The surface this binder covers is a patch of helices and a loop, mixing greasy side chains with polar ones and exposed backbone. It belongs to a conjugal transfer protein from Anaeromassilibacillus sp. An172, and the sequence here may be just one domain.

Target sequence: MVIKITPKQSKRINALIKKLCCNYVDGSCLLLDDGEEHACVQCISRYGIYCNYFKNAVLPADRELFAEIMQPSRQKRCQICKSYFVPRAKNQRYCPNCAAVQKRKKAAERQRRKRAVQSQAGFRVQP

The binder is a nanobody, numbered sequentially rather than by an antibody scheme.

Starting sequence: EVQLVESGGGLVQPGGSLRLSCVGSGRTDRIDLWGWYRQAPGQEPEFLARILKSGRTRYADSVKGRFTISRDLAKSTVYLQMDYLKPEDTAVYYCNAYIRSTNTAAWGQGTQVTVSS

Backbone model:
Amino acid sequence: MVIKITPKQSKRINALIKKLCCNYVDGSCLLLDDGEEHACVQCISRYGIYCNYFKNAVLPADRELFAEIMQPSRQKRCQICKSYFVPRAKNQRYCPNCAAVQKRKKAAERQRRKRAVQSQAGFRVQP
Amino acid sequence: EVQLVESGGGLVQPGGSLRLSCVGSGRTDRIDLWGWYRQAPGQEPEFLARILKSGRTRYADSVKGRFTISRDLAKSTVYLQMDYLKPEDTAVYYCNAYIRSTNTAAWGQGTQVTVSS
């Protein structure tokens, strides 16, 4: 069964191969070491994962890409921005960016309410 | 089914040398390649060197002439000799292995190398 990839993922895969695959040289693959020329089949593939070495030995070094491609069931969809992320807690509903925004938003709301209460308490007339 | 354990890391002065070892256990007779990688904090992982079952080696440009990969198949052990070490070589060093017949890869837990005066 061929694992399908998106064009964005294909671009990330090609960059990862050039950076980390120990058998990659300028479009060629040196893994078989049989005296024949071999193309990097993963580098020329636009629609799927075809190289078992890449899948098992290279891809795991990029945890986010690995999770996107190999472990989609471990991803959740952010309830705000709808981007996929890998939760660190079972009940995490927001991606890290949106969670940080919500935390700042709630802190600012608490401060506005605190000021409003203090403003009402400060309306006492001095003799 | 293959377990890897790196050793030989430590603190060394610039210009010094260090030899890392990677000992395999389990089905090590099936290993088609051994590799060394490193990762410094906040940086992407980096390929360093690998050796095929045939004995053929390949090195990253950043370490050619300074690092040498070798093996002792009787001990199921691969080595990384690191010479002329620089502060930028500071990282956690990882060994890996790959078996083509089962499409399996194994990684060690890493050994810290720190190059500092």

All structures and binding changes here come from a computational model, and none is measured. Each mutant is built on the best design so far, the incumbent, and compared with it. The incumbent stays unless a mutant outdoes it.

## Two polar residues in CDR2

What happens when the binder's Leu52 goes to Asn and Ser54 to His? Predicted affinity decreases. Both original residues meet the target's Asp33. Asn52 hydrogen-bonds to it and to the backbone of Leu30, while His54 reaches along the target from Asp33 to Gly35.

The binder shifts, however. Its Leu33 trades the target's Cys22 and Tyr53 for Leu30 and Leu31, and its Tyr37 loses a hydrogen bond to the target's Leu20 backbone. The new bonds apparently do not repay these changes.

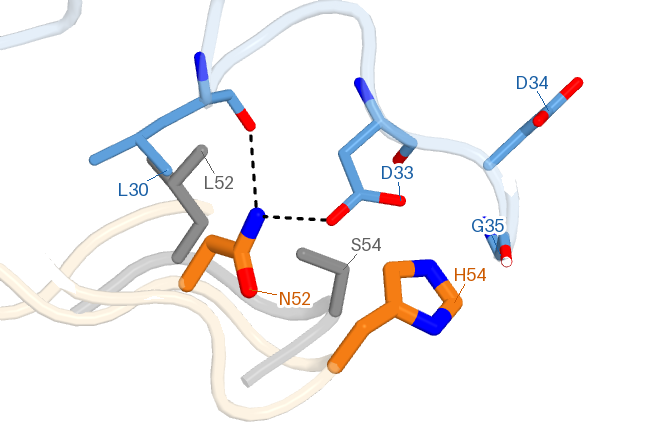
Leu52 to Asn and Ser54 to His beside target Leu30 and Asp33 to Gly35, with the old binder laid onto the new pose, old side chains gray, new ones orange and target residues blue. Dashes in these pictures mark polar contacts in a single prediction; the text counts only contacts that most of the models share.

## Valine at 103

How does Asn103 to Val in CDR3 fare? The mutant is a poorer predicted binder, with no reliable placement on the target. Asn103 rests against the target's Asn52 and uses its backbone to hydrogen-bond to Asn56. Valine has the same backbone atoms, so its greasy, branched side chain may be what suits this polar spot less well.

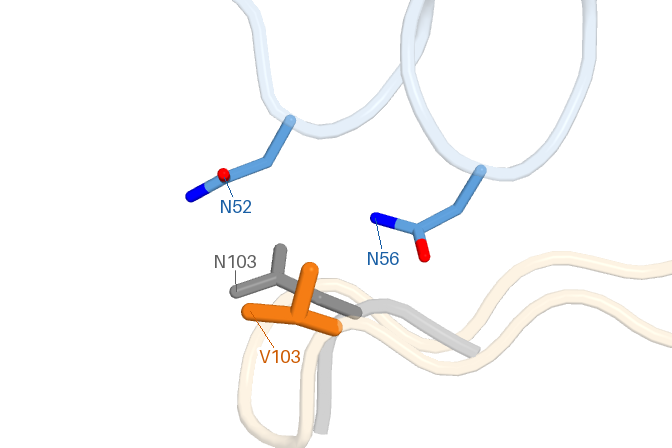
Asn103 to Val, with target Asn52 and Asn56.

## Exchanging arginine and tyrosine

What if Arg58 goes to Tyr and Tyr98 to Arg? The modelled interface deteriorates, and the pose becomes uncertain. In the incumbent, Arg58 of CDR2 hydrogen-bonds to the backbone of the target's Cys22 and Tyr24, while Tyr98 of CDR3 lies against the target's Tyr53. The exchange removes both a multiple hydrogen-bond donor and an aromatic pairing, and either could matter.

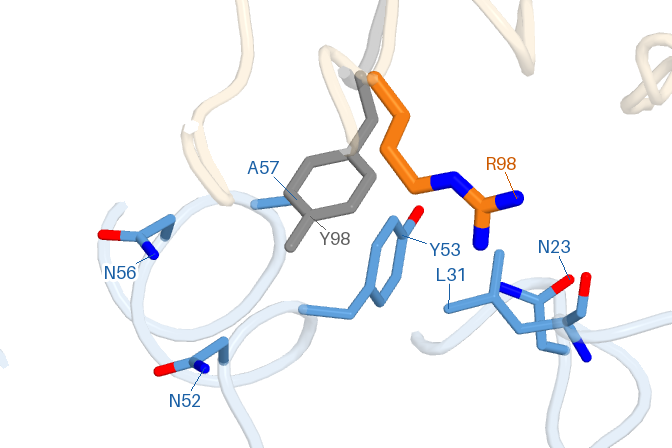
Tyr98 to Arg, laid onto the incumbent's pose near target Asn52, Tyr53 and Asn56.

## Threonine at 54

Does Ser54 to Thr make a difference? Predicted affinity is essentially unchanged, so serine stays. Threonine preserves the hydroxyl and the hydrogen bond to the target's Asp33, and adds some packing there. The binder's Arg100 also picks up the target's Leu32, but these additions seem to count for little.

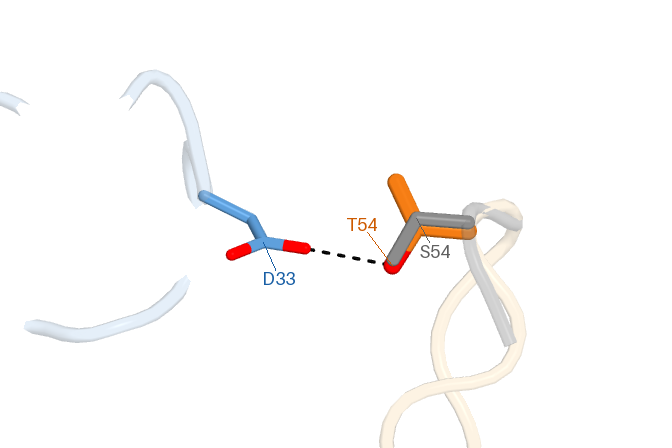
Ser54 to Thr, with target Asp33.

## Lysine at 58

What does Arg58 to Lys do on its own? The predicted effect is negative, and the model cannot settle on a pose. Lysine keeps the positive charge but lacks arginine's flat guanidinium group, which can donate hydrogen bonds to several backbone carbonyls at once. Charge alone appears insufficient at the target's Cys22 and Tyr24.

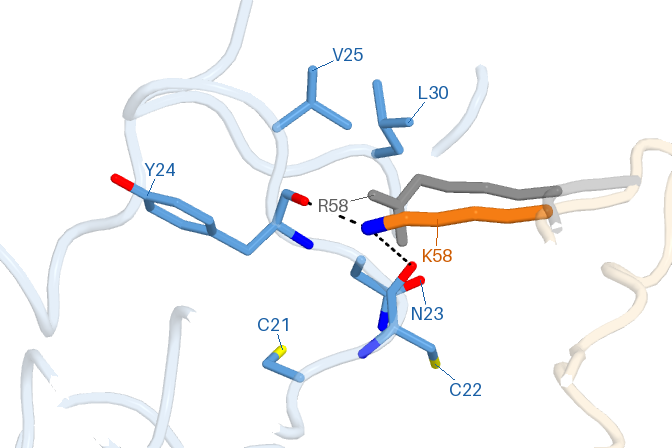
Arg58 to Lys, with target Cys21 to Val25 and Leu30.

## Two tyrosines in CDR2

What comes of Leu52 to Tyr together with Arg56 to Tyr? Predicted affinity decreases sharply. Both original residues touch the target's Asp33, with Arg56 forming a salt bridge. Two bulky rings might crowd this edge, but with no trustworthy pose, neither the cause nor the responsible mutation can be identified.

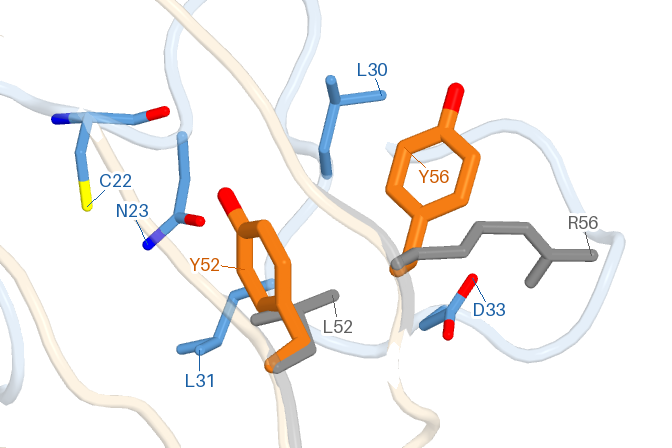
Leu52 to Tyr and Arg56 to Tyr, laid onto the incumbent's pose near target Leu30, Leu31 and Asp33.

## Tyrosine at 50

How about Arg50 to Tyr in CDR2? This is a much poorer predicted binder, and its position on the target is unresolved. Arg50 lies against the target's Cys22 and hydrogen-bonds to Asn23. A rigid ring probably cannot reproduce that combination of a flexible stem and a polar tip.

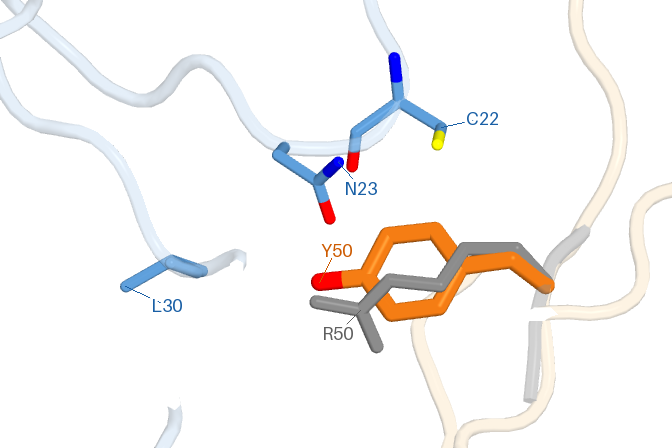
Arg50 to Tyr, laid onto the incumbent's pose by target Cys22, Asn23 and Leu30.

## Methionine and leucine

Where do Arg58 to Met and Tyr98 to Leu lead? The modelled interface deteriorates badly, leaving no dependable pose. Methionine resembles arginine's stem but cannot donate its hydrogen bonds to the target's loop. Leucine offers the target's Tyr53 a greasy surface without a ring. The two losses cannot be weighed separately.

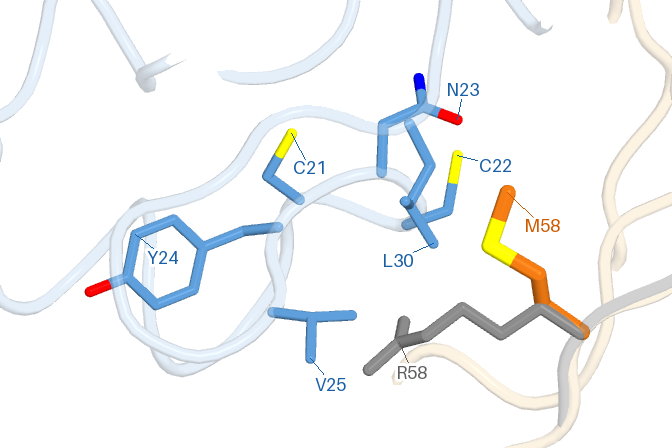
Arg58 to Met, laid onto the incumbent's pose beside target Cys21 to Val25 and Leu30.

## Two mutations in CDR3

What follows from Tyr98 to Arg with Ala105 to Thr? The predicted effect is strongly negative, and the mutant cannot be placed with confidence. Tyr98 and Ala105 normally sit against the target's helical Tyr53 and Ala57, respectively. A charge in place of the ring, or extra bulk where two alanines meet, could spoil that fit.

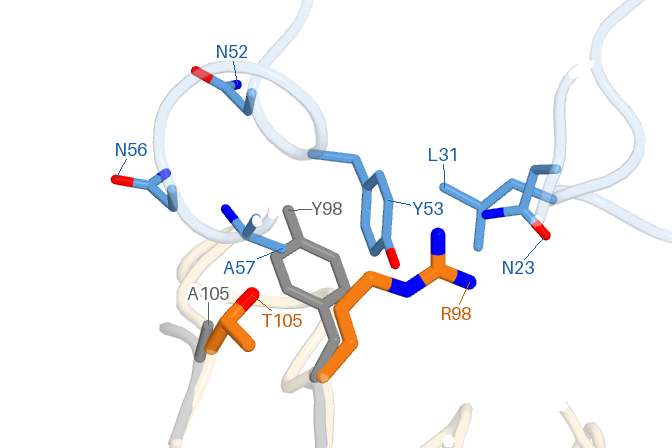
Tyr98 to Arg and Ala105 to Thr, laid onto the incumbent's pose near target Tyr53, Asn56 and Ala57.

## Positions 54, 98 and 103

How do Ser54 to Arg, Tyr98 to Phe and Asn103 to Asp work together? They give a poorer predicted binder whose pose is in doubt. Arginine could in principle pair with the target's Asp33, and phenylalanine retains a ring for Tyr53. But a tyrosine hydroxyl is gone and a negative charge arrives near the target's Asn52 and Asn56, so several explanations remain open.

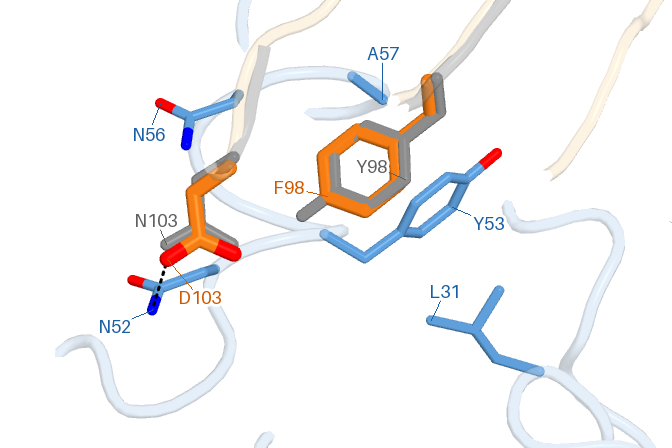
Tyr98 to Phe and Asn103 to Asp, with target Asn52, Tyr53 and Asn56.

## Positions 52, 56 and 100

What about Leu52 to Asp, Arg56 to Ile and Arg100 to Met? Predicted affinity increases, and this mutant becomes the incumbent. Asp52 and Ile56 make no lasting contact with the target, so the salt bridge to its Asp33 disappears, as does the hydrogen bond from the binder's Ser54. Met100 touches the target's Leu31 as arginine did, now without a charge.

The binder's Tyr37 and Pro45 let go of the target's Leu20. Meanwhile, Arg50 and Arg58 both reach the target's Leu30, and Arg58 adds a hydrogen bond to the Cys21 backbone. A closer hold on the loop may outweigh the losses, though no single mutation can take the credit.

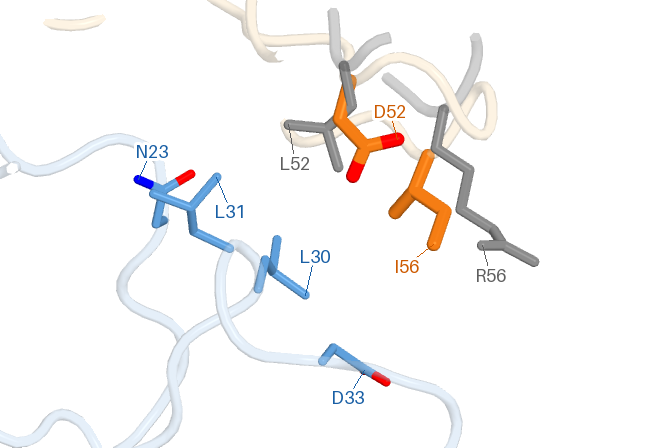
Leu52 to Asp and Arg56 to Ile, with target Asn23, Leu30, Leu31 and Asp33.

## Isoleucine at 33

Does Leu33 to Ile in CDR1 matter? The modelled interface improves, and the mutation is carried forward. Leucine touches the target's Cys22 and Tyr53, whereas isoleucine touches Leu31 and Tyr53. The binder's Tyr37 also regains its hydrogen bond to the target's Leu20 backbone. With size and greasiness unchanged, branching nearer the backbone probably gives a better fit.

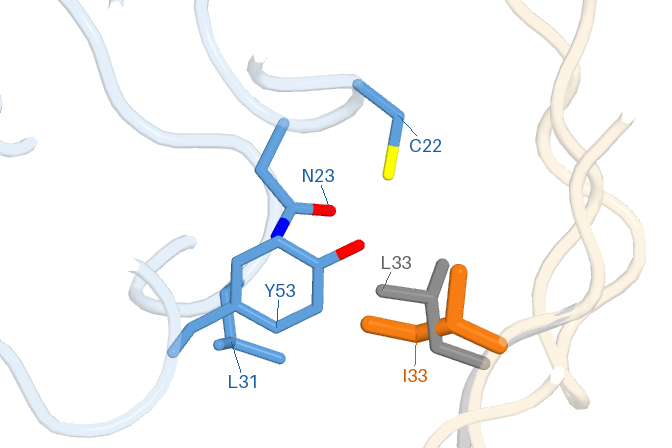
Leu33 to Ile, with target Cys22, Asn23, Leu31 and Tyr53.

## Positions 53 and 100

What do Lys53 to Arg and Met100 to Leu bring? The result is a better predicted binder and the new incumbent. The binder's position 53 has no persistent target contact before or after, and Leu100 takes over methionine's contact with the target's Leu31. Nearby, the binder's Tyr98 gains packing and a hydrogen bond with the target's Asn56. Leucine may help seat CDR3, but an indirect contribution from Arg53 cannot be excluded.

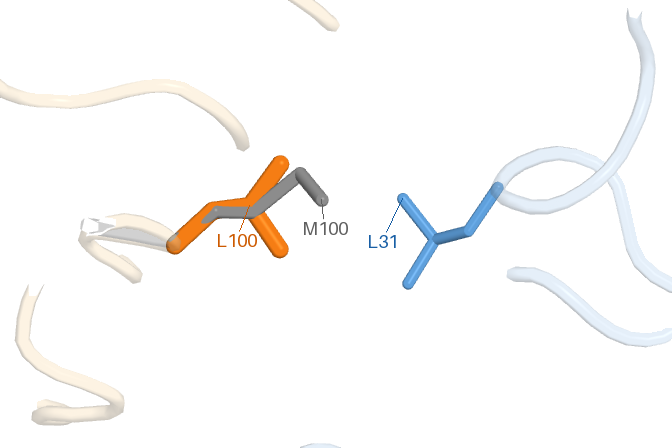
Met100 to Leu, with target Leu31.

## Two branched side chains

What is the effect of Arg50 to Thr with Asn103 to Ile? Predicted affinity decreases steeply, and no credible pose emerges. Threonine is probably too short to cover the target's Cys22 and Leu30 while bonding to Asn23, as Arg50 does. Isoleucine, like valine earlier, puts a greasy branch by the target's Asn52 and Asn56. Either could contribute.

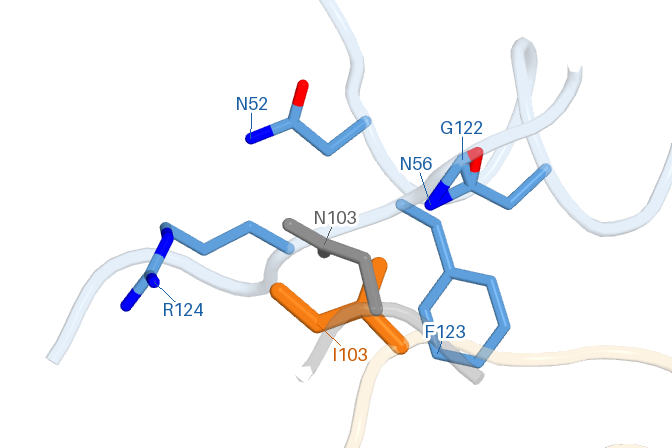
Asn103 to Ile, with target Asn52, Asn56 and Gly122 to Arg124.

## Threonine at 58

What happens with Arg58 to Thr alone? The predicted effect is strongly negative. Threonine still touches the target's Leu30, but the hydrogen bonds to the backbone of Cys21, Cys22 and Tyr24 all vanish. The binder's Tyr98 also loses its packing against the target's Asn56. Together with the lysine result, this suggests that arginine's value lies in its reach and its multiple donors.

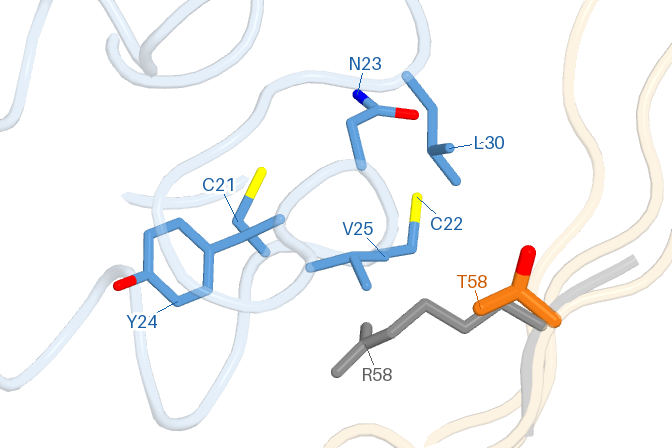
Arg58 to Thr, with target Cys21 to Val25 and Leu30.

## A change in each CDR

How does the design respond to Ile33 to Leu, Arg58 to Asn and Tyr98 to Asn? It becomes a far poorer predicted binder, without a well-defined pose. Leucine undoes an earlier gain, and Asn58 is probably too short for arginine's backbone bonds. Asn98 gives up a tyrosine that now touches the target's Tyr53, Asn56 and Ala57 and hydrogen-bonds to Asn56 and the Asn52 backbone. Each is a plausible cost.

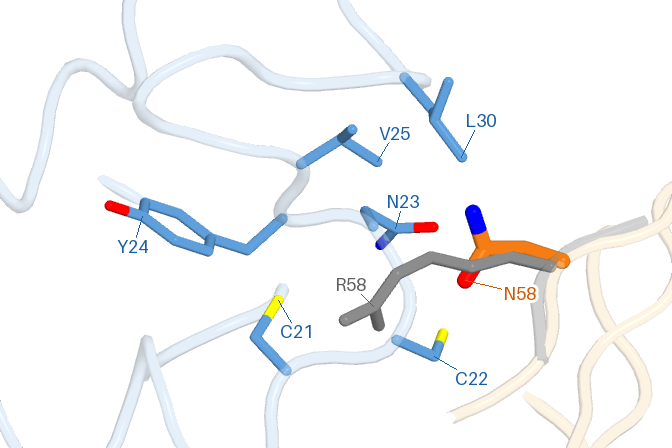
Arg58 to Asn, laid onto the incumbent's pose beside target Cys21 to Val25 and Leu30.

## Tryptophan at 98

What does Tyr98 to Trp do? The modelled interface deteriorates greatly. Tryptophan lies against the target's Asn52, Tyr53, Asn56 and Ala57, but makes neither of tyrosine's hydrogen bonds. The binder's Ile33 also loses contact with the target's Leu31 and Tyr53. The larger ring seems to sacrifice polar bonds and disturb its neighbour's packing.

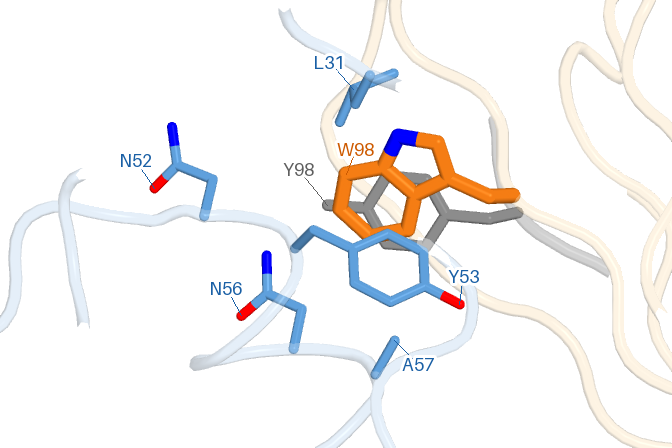
Tyr98 to Trp, with target Leu31, Asn52, Tyr53, Asn56 and Ala57.

## Three conservative substitutions

What is the outcome of Ile33 to Leu, Tyr98 to Phe and Asn103 to Gln? Predicted affinity decreases by a wide margin, and the pose is unreliable. Leucine moves the branch beside the target's Leu31 and Tyr53, while phenylalanine drops a hydroxyl and glutamine lengthens an amide near its Asn52 and Asn56. Their effects cannot be separated, but chemical similarity clearly does not ensure a similar prediction.

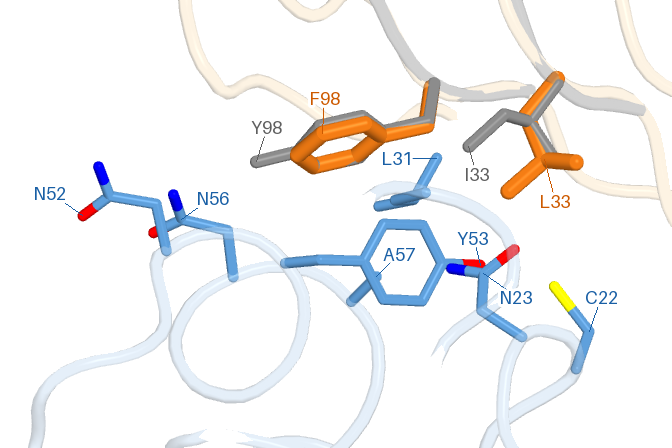
Tyr98 to Phe and Ile33 to Leu, laid onto the incumbent's pose near target Leu31, Asn52, Tyr53 and Asn56.

## What this target asks of a binder

The best design carries Leu33 to Ile, Leu52 to Asp, Lys53 to Arg, Arg56 to Ile and Arg100 to Leu. It is a far better predicted binder than the start, although confidence in its modelled interface is only moderate.

Final sequence: EVQLVESGGGLVQPGGSLRLSCVGSGRTDRIDIWGWYRQAPGQEPEFLARIDRSGITRYADSVKGRFTISRDLAKSTVYLQMDYLKPEDTAVYYCNAYILSTNTAAWGQGTQVTVSS

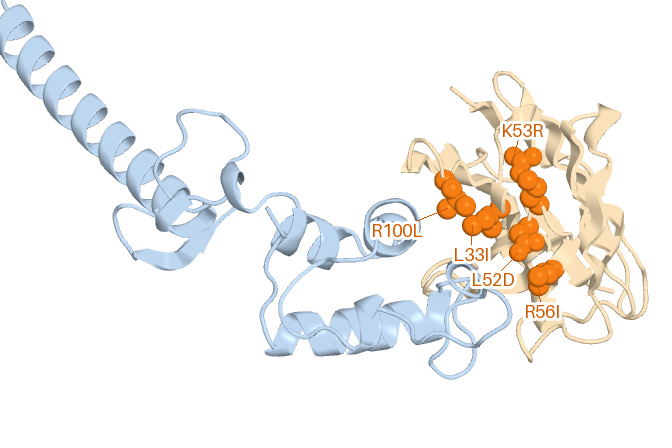
The whole final complex, with the target pale blue, the binder pale orange and side chains that differ from the start as orange spheres.

The predictions favor two arginines on the target's loop: Arg58 for the backbone of Cys21, Cys22 and Tyr24, and Arg50 for Cys22 and Asn23. Against the target's helix from Asn52 to Ala57, they favor Tyr98, with both ring and hydroxyl, and the small polar Asn103. Ala105 completes that face, though it is never varied alone.

The target's Leu31 appears to suit branched, greasy partners, here Ile33 and Leu100. The binder's framework adds Tyr37 and Phe47 at the target's Leu20 and a salt bridge from Glu44 to the target's Lys19, all untested by mutation. Contact with the target's Asp33 appears dispensable.

The predictions argue against replacing either arginine, even with lysine at 58, enlarging the ring at 98, or putting a greasy branch at 103. They favor adjusting the hydrophobic fit around Leu31 while preserving the hydrogen bonds to the target's loop and helix.